# Replacements in a minibinder against an Actinomadura protein

The target is a subtilisin inhibitor domain-containing protein from Actinomadura.

Target sequence: MHMSRARLGWAAVLAGMAVLAQAAPAQAAPGRAGGPSGAYLLMVAPEHGPVTAVNLWCRPDGGTHPAPSRACDQLESVDGEVGRIGVQQGACTLEYAPVRVSADGRWRGRARHFAQTYPNRCAAMRRTGGVLFR

Starting binder sequence: MTAREMIEDMLDVAAEEGFEKTAKELRKRVKKISDKQAEQFVAQNALAFMVFGVKANSDDDDEDLRQRLRELLQLEQKQLLQFLEKAEADNNQ

The two are predicted to dock like this:
């Protein structure tokens, strides 16, 4: 087996990024001890069209998500497990335009991963609580 | 591993995963930005690079994993293109 130099470099990078949760001072956001409780890359990948993504930071809430406090409130109620967020009630069209959504990140030091394909964007939003993948 | 090396490795993987034309063009343009600009890009996209590092170095040869990686690479290349346009405009002022 040949371990590429890229794999060795990434092992060091990933180890360093894990240390970010331990309040390394040079990259710390201003504020509270311990850094954020959660950090997620949230992706929306339609079958036809561009992939989009936002960053979400939780406690303190922030990132590029359009409504970080509401998203983080939903995640708090389920200990960061996206699949446990309650379904938002309401009807969707029956248009078939599949979209995959995913969340990759950490919540209180634990890895979190969620990915699901839905029959359309409306279903993807409502079945994940109506906020996270807006 | 430097920020520039992280970007270049992402583009090398993108070329392997079917984005050869776009990745090659972006790689040429990355050579023209400063190390500080490369650091700014990685910092702005740190979560995406973390996810890339995990997925690209997985020993799992699952087609679902490869499709997830392609989605991430498409996103990262789009973000890099937008960053490069801004950085190149700044360098020309």
């Amino acid at each position: 087996m040949h371990m590429s130099r890229a794999r060795l470099g990434w092992a060091a990078v990933l180890a360093g990024m894990a240390v970010l949760a331990q309040a390394a001072p040079a990259q710390a956001a201003p504020g509270r001890a311990g850094g954020p409780s959660g950090a997620y890359l949230l992706m929306v990948a339609p079958e036809h069209g561009p992939v989009t993504a936002v960053n979400l930071w939780c406690r303190p809430d922030g990132g590029t998500h359009p409504a970080p406090s509401r998203a983080c409130d939903q995640l708090e109620s389920v200990d960061g497990e996206v699949g446990r967020i309650g379904v938002q009630q309401g009807a969707c069209t029956l248009e078939y335009a599949p979209v995959r959504v995913s969340a990759d990140g950490r919540w209180r030091g634990r890895a979190r991963h969620f990915a699901q394909t839905y029959p359309n964007r409306c279903a993807a939003m409502r079945r994940t609580g109506g906020v996270l993948f807006r | 591993m430097t920020a520039r090396e992280m970007i270049e490795d992402m583009l090398d993987v993108a070329a392997e995963e079917g984005f050869e034309k776009t990745a090659k063009e972006l790689r040429k343009r990355v050579k023209k930005i400063s190390d500080k600009q490369a650091e700014q890009f990685v910092a702005q996209n740190a979560l995406a690079f973390m996810v890339f590092g995990v997925k690209a170095n997985s020993d799992d040869d699952d087609e679902d994993l490869r499709q997830r990686l392609r989605e991430l690479l498409q996103l990262e290349q789009k973000q890099l293109l937008q960053f490069l346009e801004k950085a190149e405009a700044d360098n020309n002022q």

Every structure and every effect described here comes from a computer prediction, and none has been measured.

## Variant 1: K55→R

With K55→R in place, predicted binding stays about level. The binder's K55, on helix 3, forms a salt bridge with the target's D104, and arginine keeps both the positive charge and the bridge.

Elsewhere, the binder's R68 leaves the like-charged target R100 for target D104 and A115, while the binder's D64 pairs with R100. These shifts bring no clear net gain, so the starting design remains the parent, the best design so far and the base for the next variant.

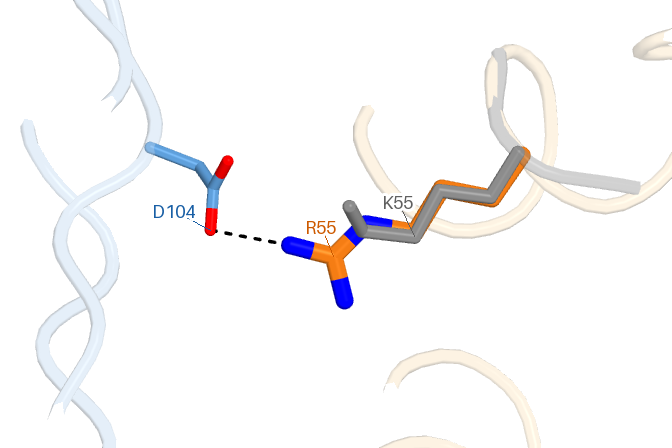
K55→R beside target D104, with the old side chain in gray, the new one in orange and the target in blue. These views use one predicted model apiece and draw its polar contacts as dashes; the text counts only contacts that most of the models share.

## Variant 2: G53→W

G53→W on the binder sends predicted binding far below the parent's. G53, on helix 3, only grazes the target's W10 and L14. That might look like a gap to fill, but with tryptophan the binder cannot be placed reliably on the target. There may be no room for so large a ring.

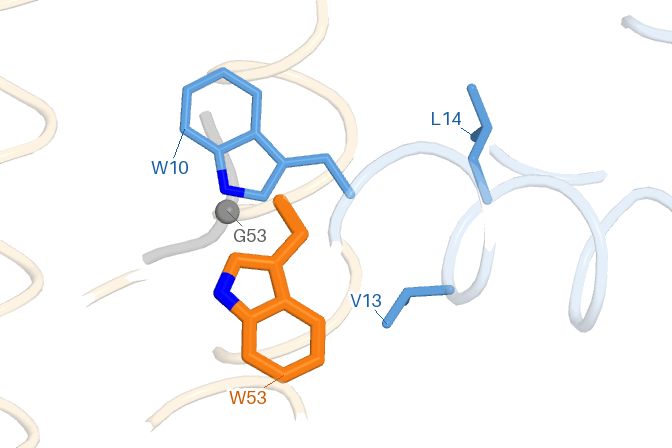
G53→W with target W10, V13 and L14.

## Variant 3: E71→Q

The prediction for E71→Q is that binding is sharply down. The binder's E71, on helix 4, rests against target A45 and V51 and forms a salt bridge with target R100. Glutamine has nearly the same shape but no charge, and the modelled complex becomes uncertain. The charge pairing is the likely loss.

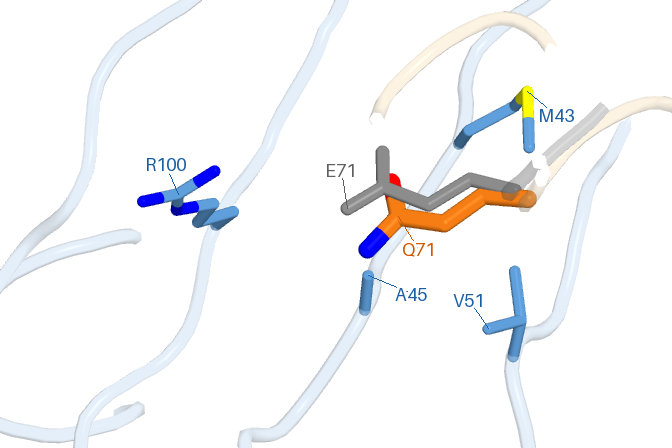
E71→Q with target M43, A45, V51 and R100.

## Variant 4: M50→F

With M50→F in place, predicted binding falls. The binder's M50, on helix 3, lies against M17 in the target's helix. Phenylalanine is also hydrophobic, but its rigid ring may fit less easily than a flexible methionine. The variant has no dependable bound structure to confirm this.

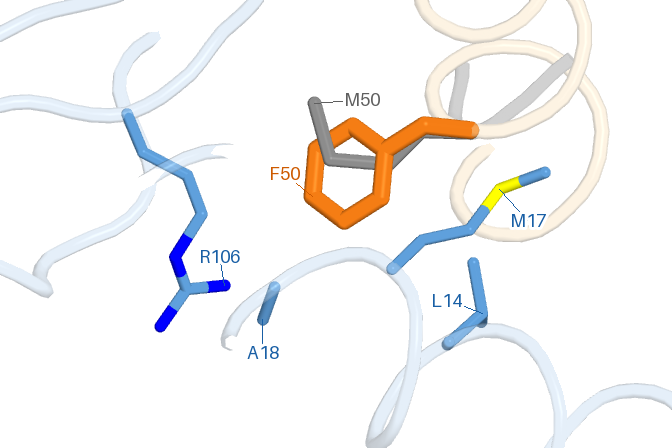
M50→F with target L14, M17, A18 and R106.

## Variant 5: G53→Y

G53→Y on the binder leaves expected binding much weaker than the parent's. A bulky aromatic group replaces the glycine that skims target W10 and L14, and no convincing complex emerges. Tyrosine is smaller than tryptophan, but probably crowds the same spot.

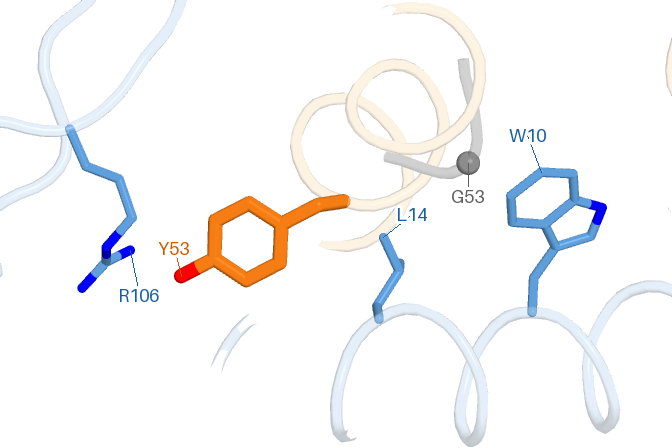
G53→Y laid onto the parent's pose, with target W10, L14 and R106.

## Variant 6: M1→T

For M1→T, the computed result is weaker binding. The binder's M1 sits in a loop at the start of the chain and touches target G9, W10 and V13. Threonine is shorter and more polar, so it probably cannot cover this nonpolar patch, though the variant's placement is too uncertain to tell.

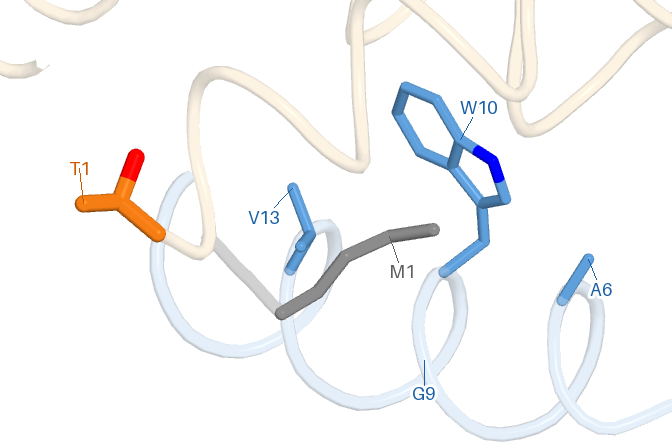
M1→T laid onto the parent's pose, with target A6, G9, W10 and V13.

## Variant 7: G53→I

With G53→I in place, predicted binding drops steeply. The binder's light touch on target W10 and L14 gives way to an unresolved binding arrangement. Isoleucine has no ring, so the trouble shared by all three replacements here seems to be bulk. Glycine may be what lets helix 3 lie close to the target's helix.

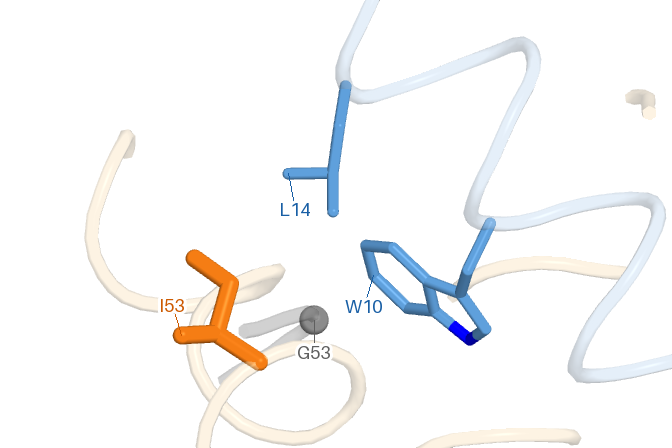
G53→I laid onto the parent's pose, with target W10 and L14.

## Variant 8: M50→R

M50→R on the binder puts modelled binding far below the parent's. A charged group replaces the methionine that meets target M17, and the prediction finds no trustworthy fit. The loss is larger than with phenylalanine, which suggests that this site tolerates charge even less than a change of hydrophobic shape.

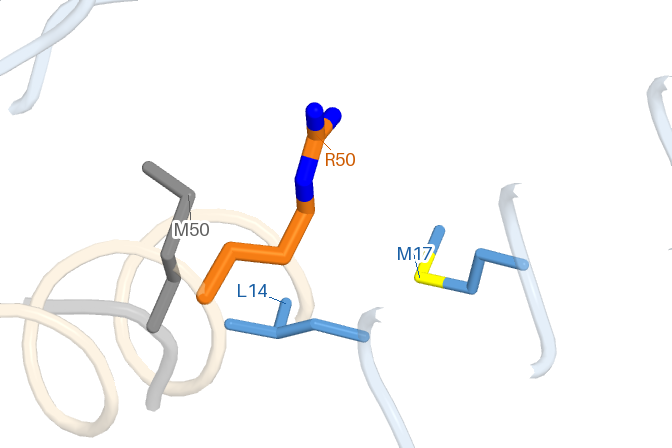
M50→R with target L14 and M17.

## Variant 9: L47→A

The call for L47→A is a large fall in predicted binding. The binder's L47, on helix 3, nestles against target A39, N55 and W57. Alanine suits a helix but has little of leucine's reach, and the binder's position becomes doubtful. Lost packing against the target's strands is the likely cause.

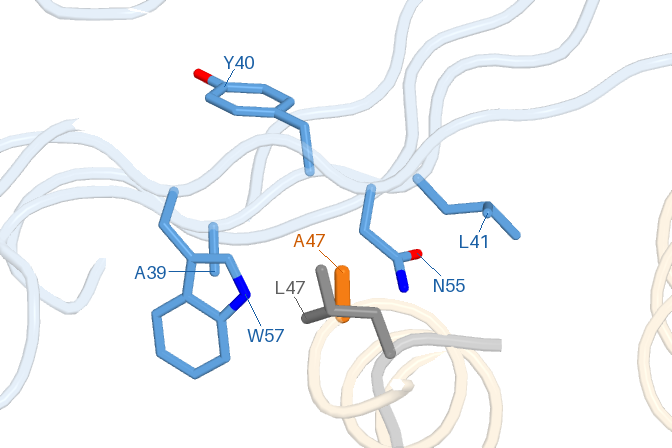
L47→A with target A39, Y40, L41, N55 and W57.

## Variant 10: K78→R

With K78→R in place, predicted binding rises. The binder's K78, on helix 4, hardly reaches V51 in a target loop, whereas arginine makes a hydrogen bond to that residue's backbone. The charge is unchanged, so the gain plausibly comes from arginine's longer reach and its broad, hydrogen-bonding tip. This variant becomes the parent.

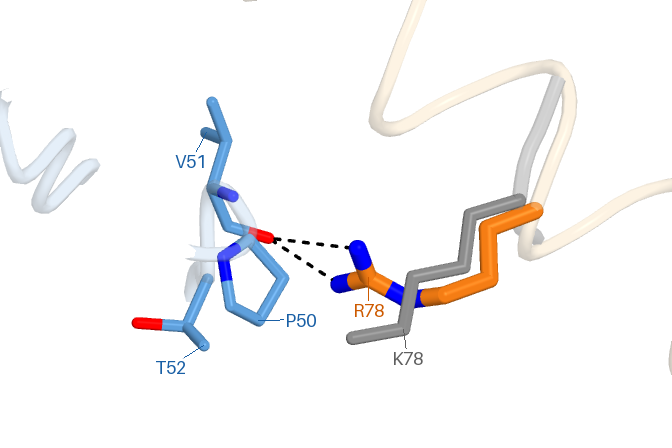
K78→R with target P50, V51 and T52.

## Variant 11: V51→L

V51→L on the binder cuts predicted binding sharply relative to the new parent. The binder's own V51, on helix 3, fits against target L41 and D104. Leucine adds only one carbon and branches farther out, yet it leaves no well-defined complex. The site appears to be snug enough that shape matters as well as hydrophobicity.

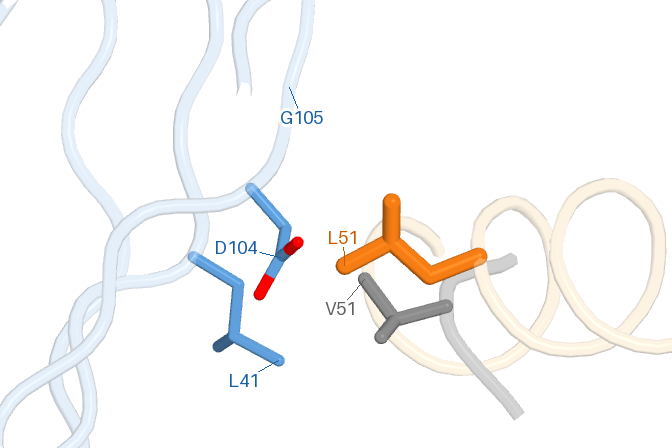
The binder's V51→L with target L41, D104 and G105.

## Variant 12: A87→V

For A87→V, the prediction is essentially flat binding. Position 87 lies near the end of the binder's helix 4, where neither alanine nor valine makes lasting contact with the target. The extra hydrophobic surface seems to have no partner, and the replacement is not kept.

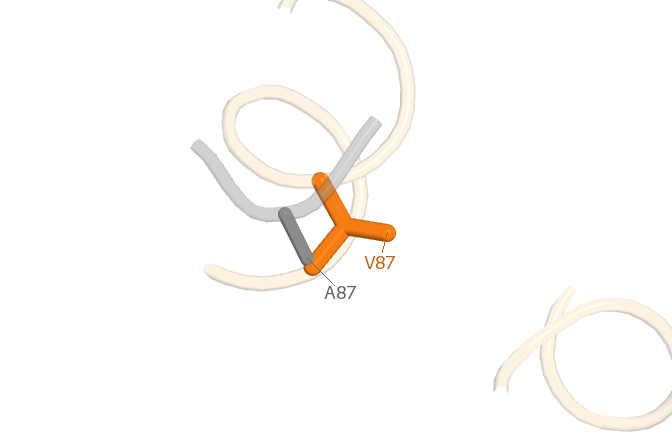
A87→V, with no target residue near enough to draw.

## Variant 13: E71→Q

With E71→Q in place, this time on the parent carrying R78, predicted binding again falls steeply. The binder's E71 still pairs with target R100 and touches target A45 and V51, while the neutral amide gives no reliable arrangement. The hydrogen bond from R78 apparently cannot make up for the missing charge.

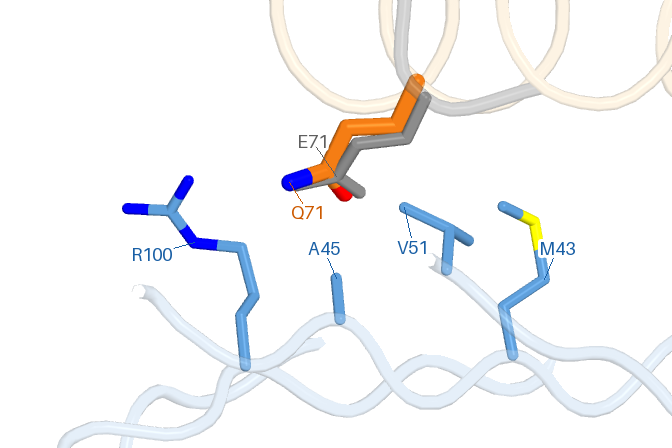
E71→Q with target M43, A45, V51 and R100.

## Variant 14: R78→W

R78→W on the binder takes expected binding far below the parent's. It removes the group that bonds to the backbone of target V51, and the binder no longer docks convincingly. Lysine was tolerated here without that bond, so tryptophan's bulk or its lack of positive charge probably adds to the cost.

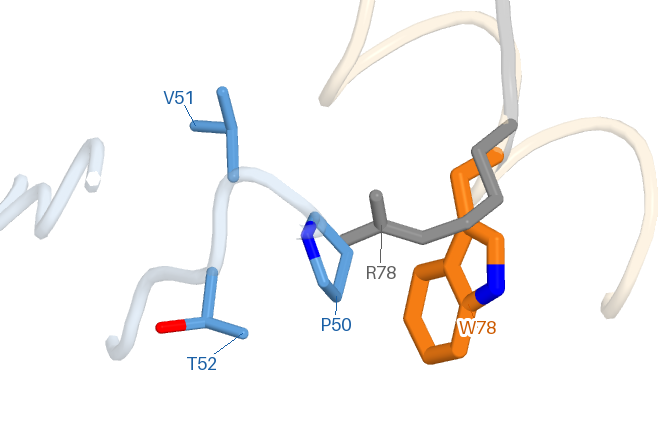
R78→W with target P50, V51 and T52.

## Variant 15: L75→V

The call for L75→V is that predicted binding is up. On helix 4, the binder's L75 contacts target T52 and A53. Valine keeps both contacts and adds one with target V51, despite being smaller. A compact side chain may let the helix settle more neatly against this stretch. The new parent carries L75→V/K78→R.

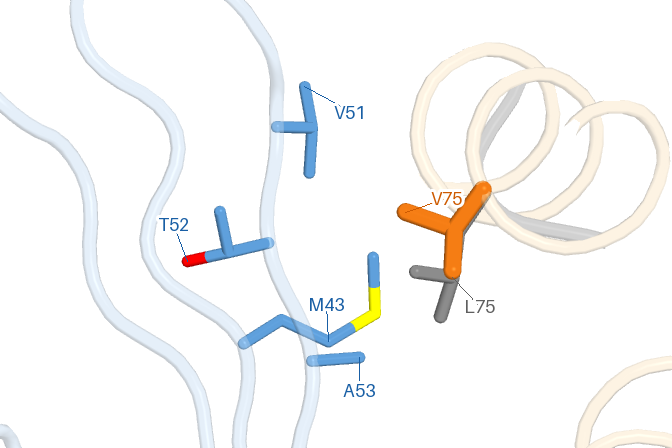
L75→V with target M43, V51, T52 and A53.

## Variant 16: E71→D

With E71→D in place, predicted binding rises sharply. Aspartate keeps glutamate's salt bridge with target R100 and its packing against target A45 and V51, so the contacts at this position do not explain the gain.

The differences appear among its neighbours. The binder's Q67 now lies against R100. The binder's R68 gains a hydrogen bond to the backbone of target V101, touches target A115 and no longer holds its positive charge close to that of R100. Meanwhile, the binder's V75 lets go of target T52. One reading is that the shorter acid holds R100 in a geometry that better suits the surrounding side chains. The parent now carries E71→D/L75→V/K78→R.

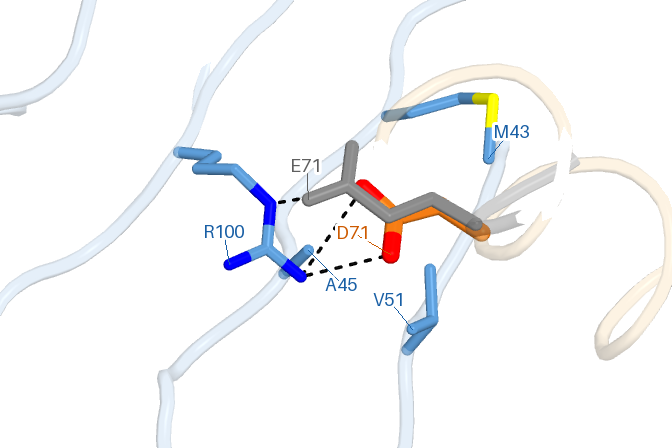
E71→D with target M43, A45, V51 and R100.

## Variant 17: V13→L

V13→L on the binder lowers modelled binding greatly compared with the parent. The binder's V13, on helix 1, has no persistent contact with the target, yet leucine leaves the complex poorly defined. The contacts do not explain this, though a disturbance of the binder's own packing is one possibility.

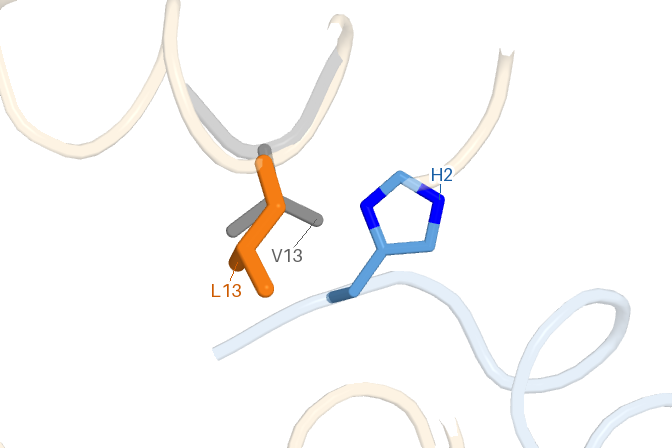
The binder's V13→L laid onto the parent's pose, with target H2.

## Variant 18: D71→L

For D71→L, the prediction is much weaker binding. Leucine could in principle touch target A45 and V51 as the binder's D71 does, but it cannot form the salt bridge with target R100, and no credible bound structure results. Together with the glutamine variants, this points to a need for negative charge here. The parent keeps D71.

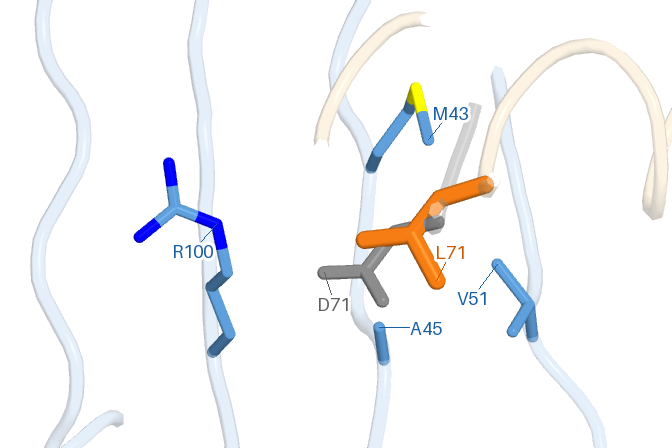
D71→L with target M43, A45, V51 and R100.

## The final design: E71→D/L75→V/K78→R

The best design is variant 16, whose three replacements all lie on helix 4. Its predicted binding is far better than the starting design's, and its interface is modelled with confidence.

Final binder sequence: MTAREMIEDMLDVAAEEGFEKTAKELRKRVKKISDKQAEQFVAQNALAFMVFGVKANSDDDDEDLRQRLRDLLQVEQRQLLQFLEKAEADNNQ

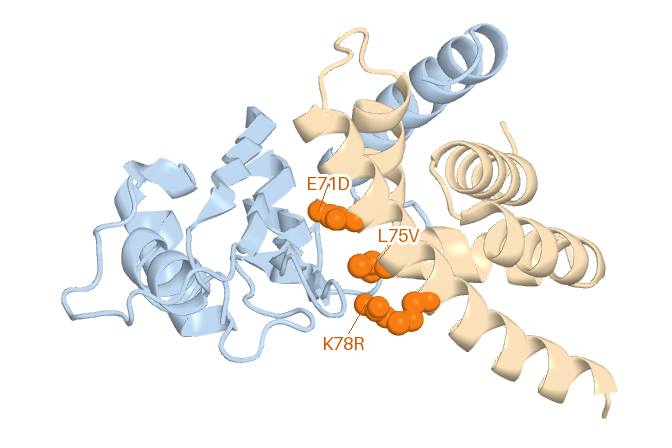
The whole final complex, with the target in pale blue, the binder in pale orange and the side chains that differ from the start as orange spheres.

## What this target wants from a binder

Against the target's strands and the adjoining loop, the predictions favor an acid at binder position 71 to pair with target R100, with aspartate well ahead of glutamate. They prefer valine to leucine at position 75, against target V51 and A53, and arginine at position 78, within reach of the backbone of target V51. The binder's Q67, R68, L72 and Q74 complete this face in the final model, though none was varied. On helix 3, the predictions favor keeping leucine's reach at position 47 and valine's compact shape at position 51.

Against the target's helix, the favored surface is mostly hydrophobic. Flexible methionines at binder positions 1 and 50 cover target W10, V13, L14 and M17, and glycine at position 53 appears to leave room for a close approach. The binder's M6, D9, F49, F52 and N57 also surround target W10, but their individual contributions are untested.

The predictions argue against a neutral side chain at binder position 71, bulk at 53, tryptophan at 78, leucine at 51, a ring or a positive charge at 50, and shorter side chains at 1 and 47. They also favor keeping the binder's V13, even though it makes no lasting contact with the target. Every predicted gain comes from a replacement that keeps the side chain's chemistry and adjusts its size or reach, but similarly modest changes at positions 13 and 51 are costly, so each needs checking in its own setting.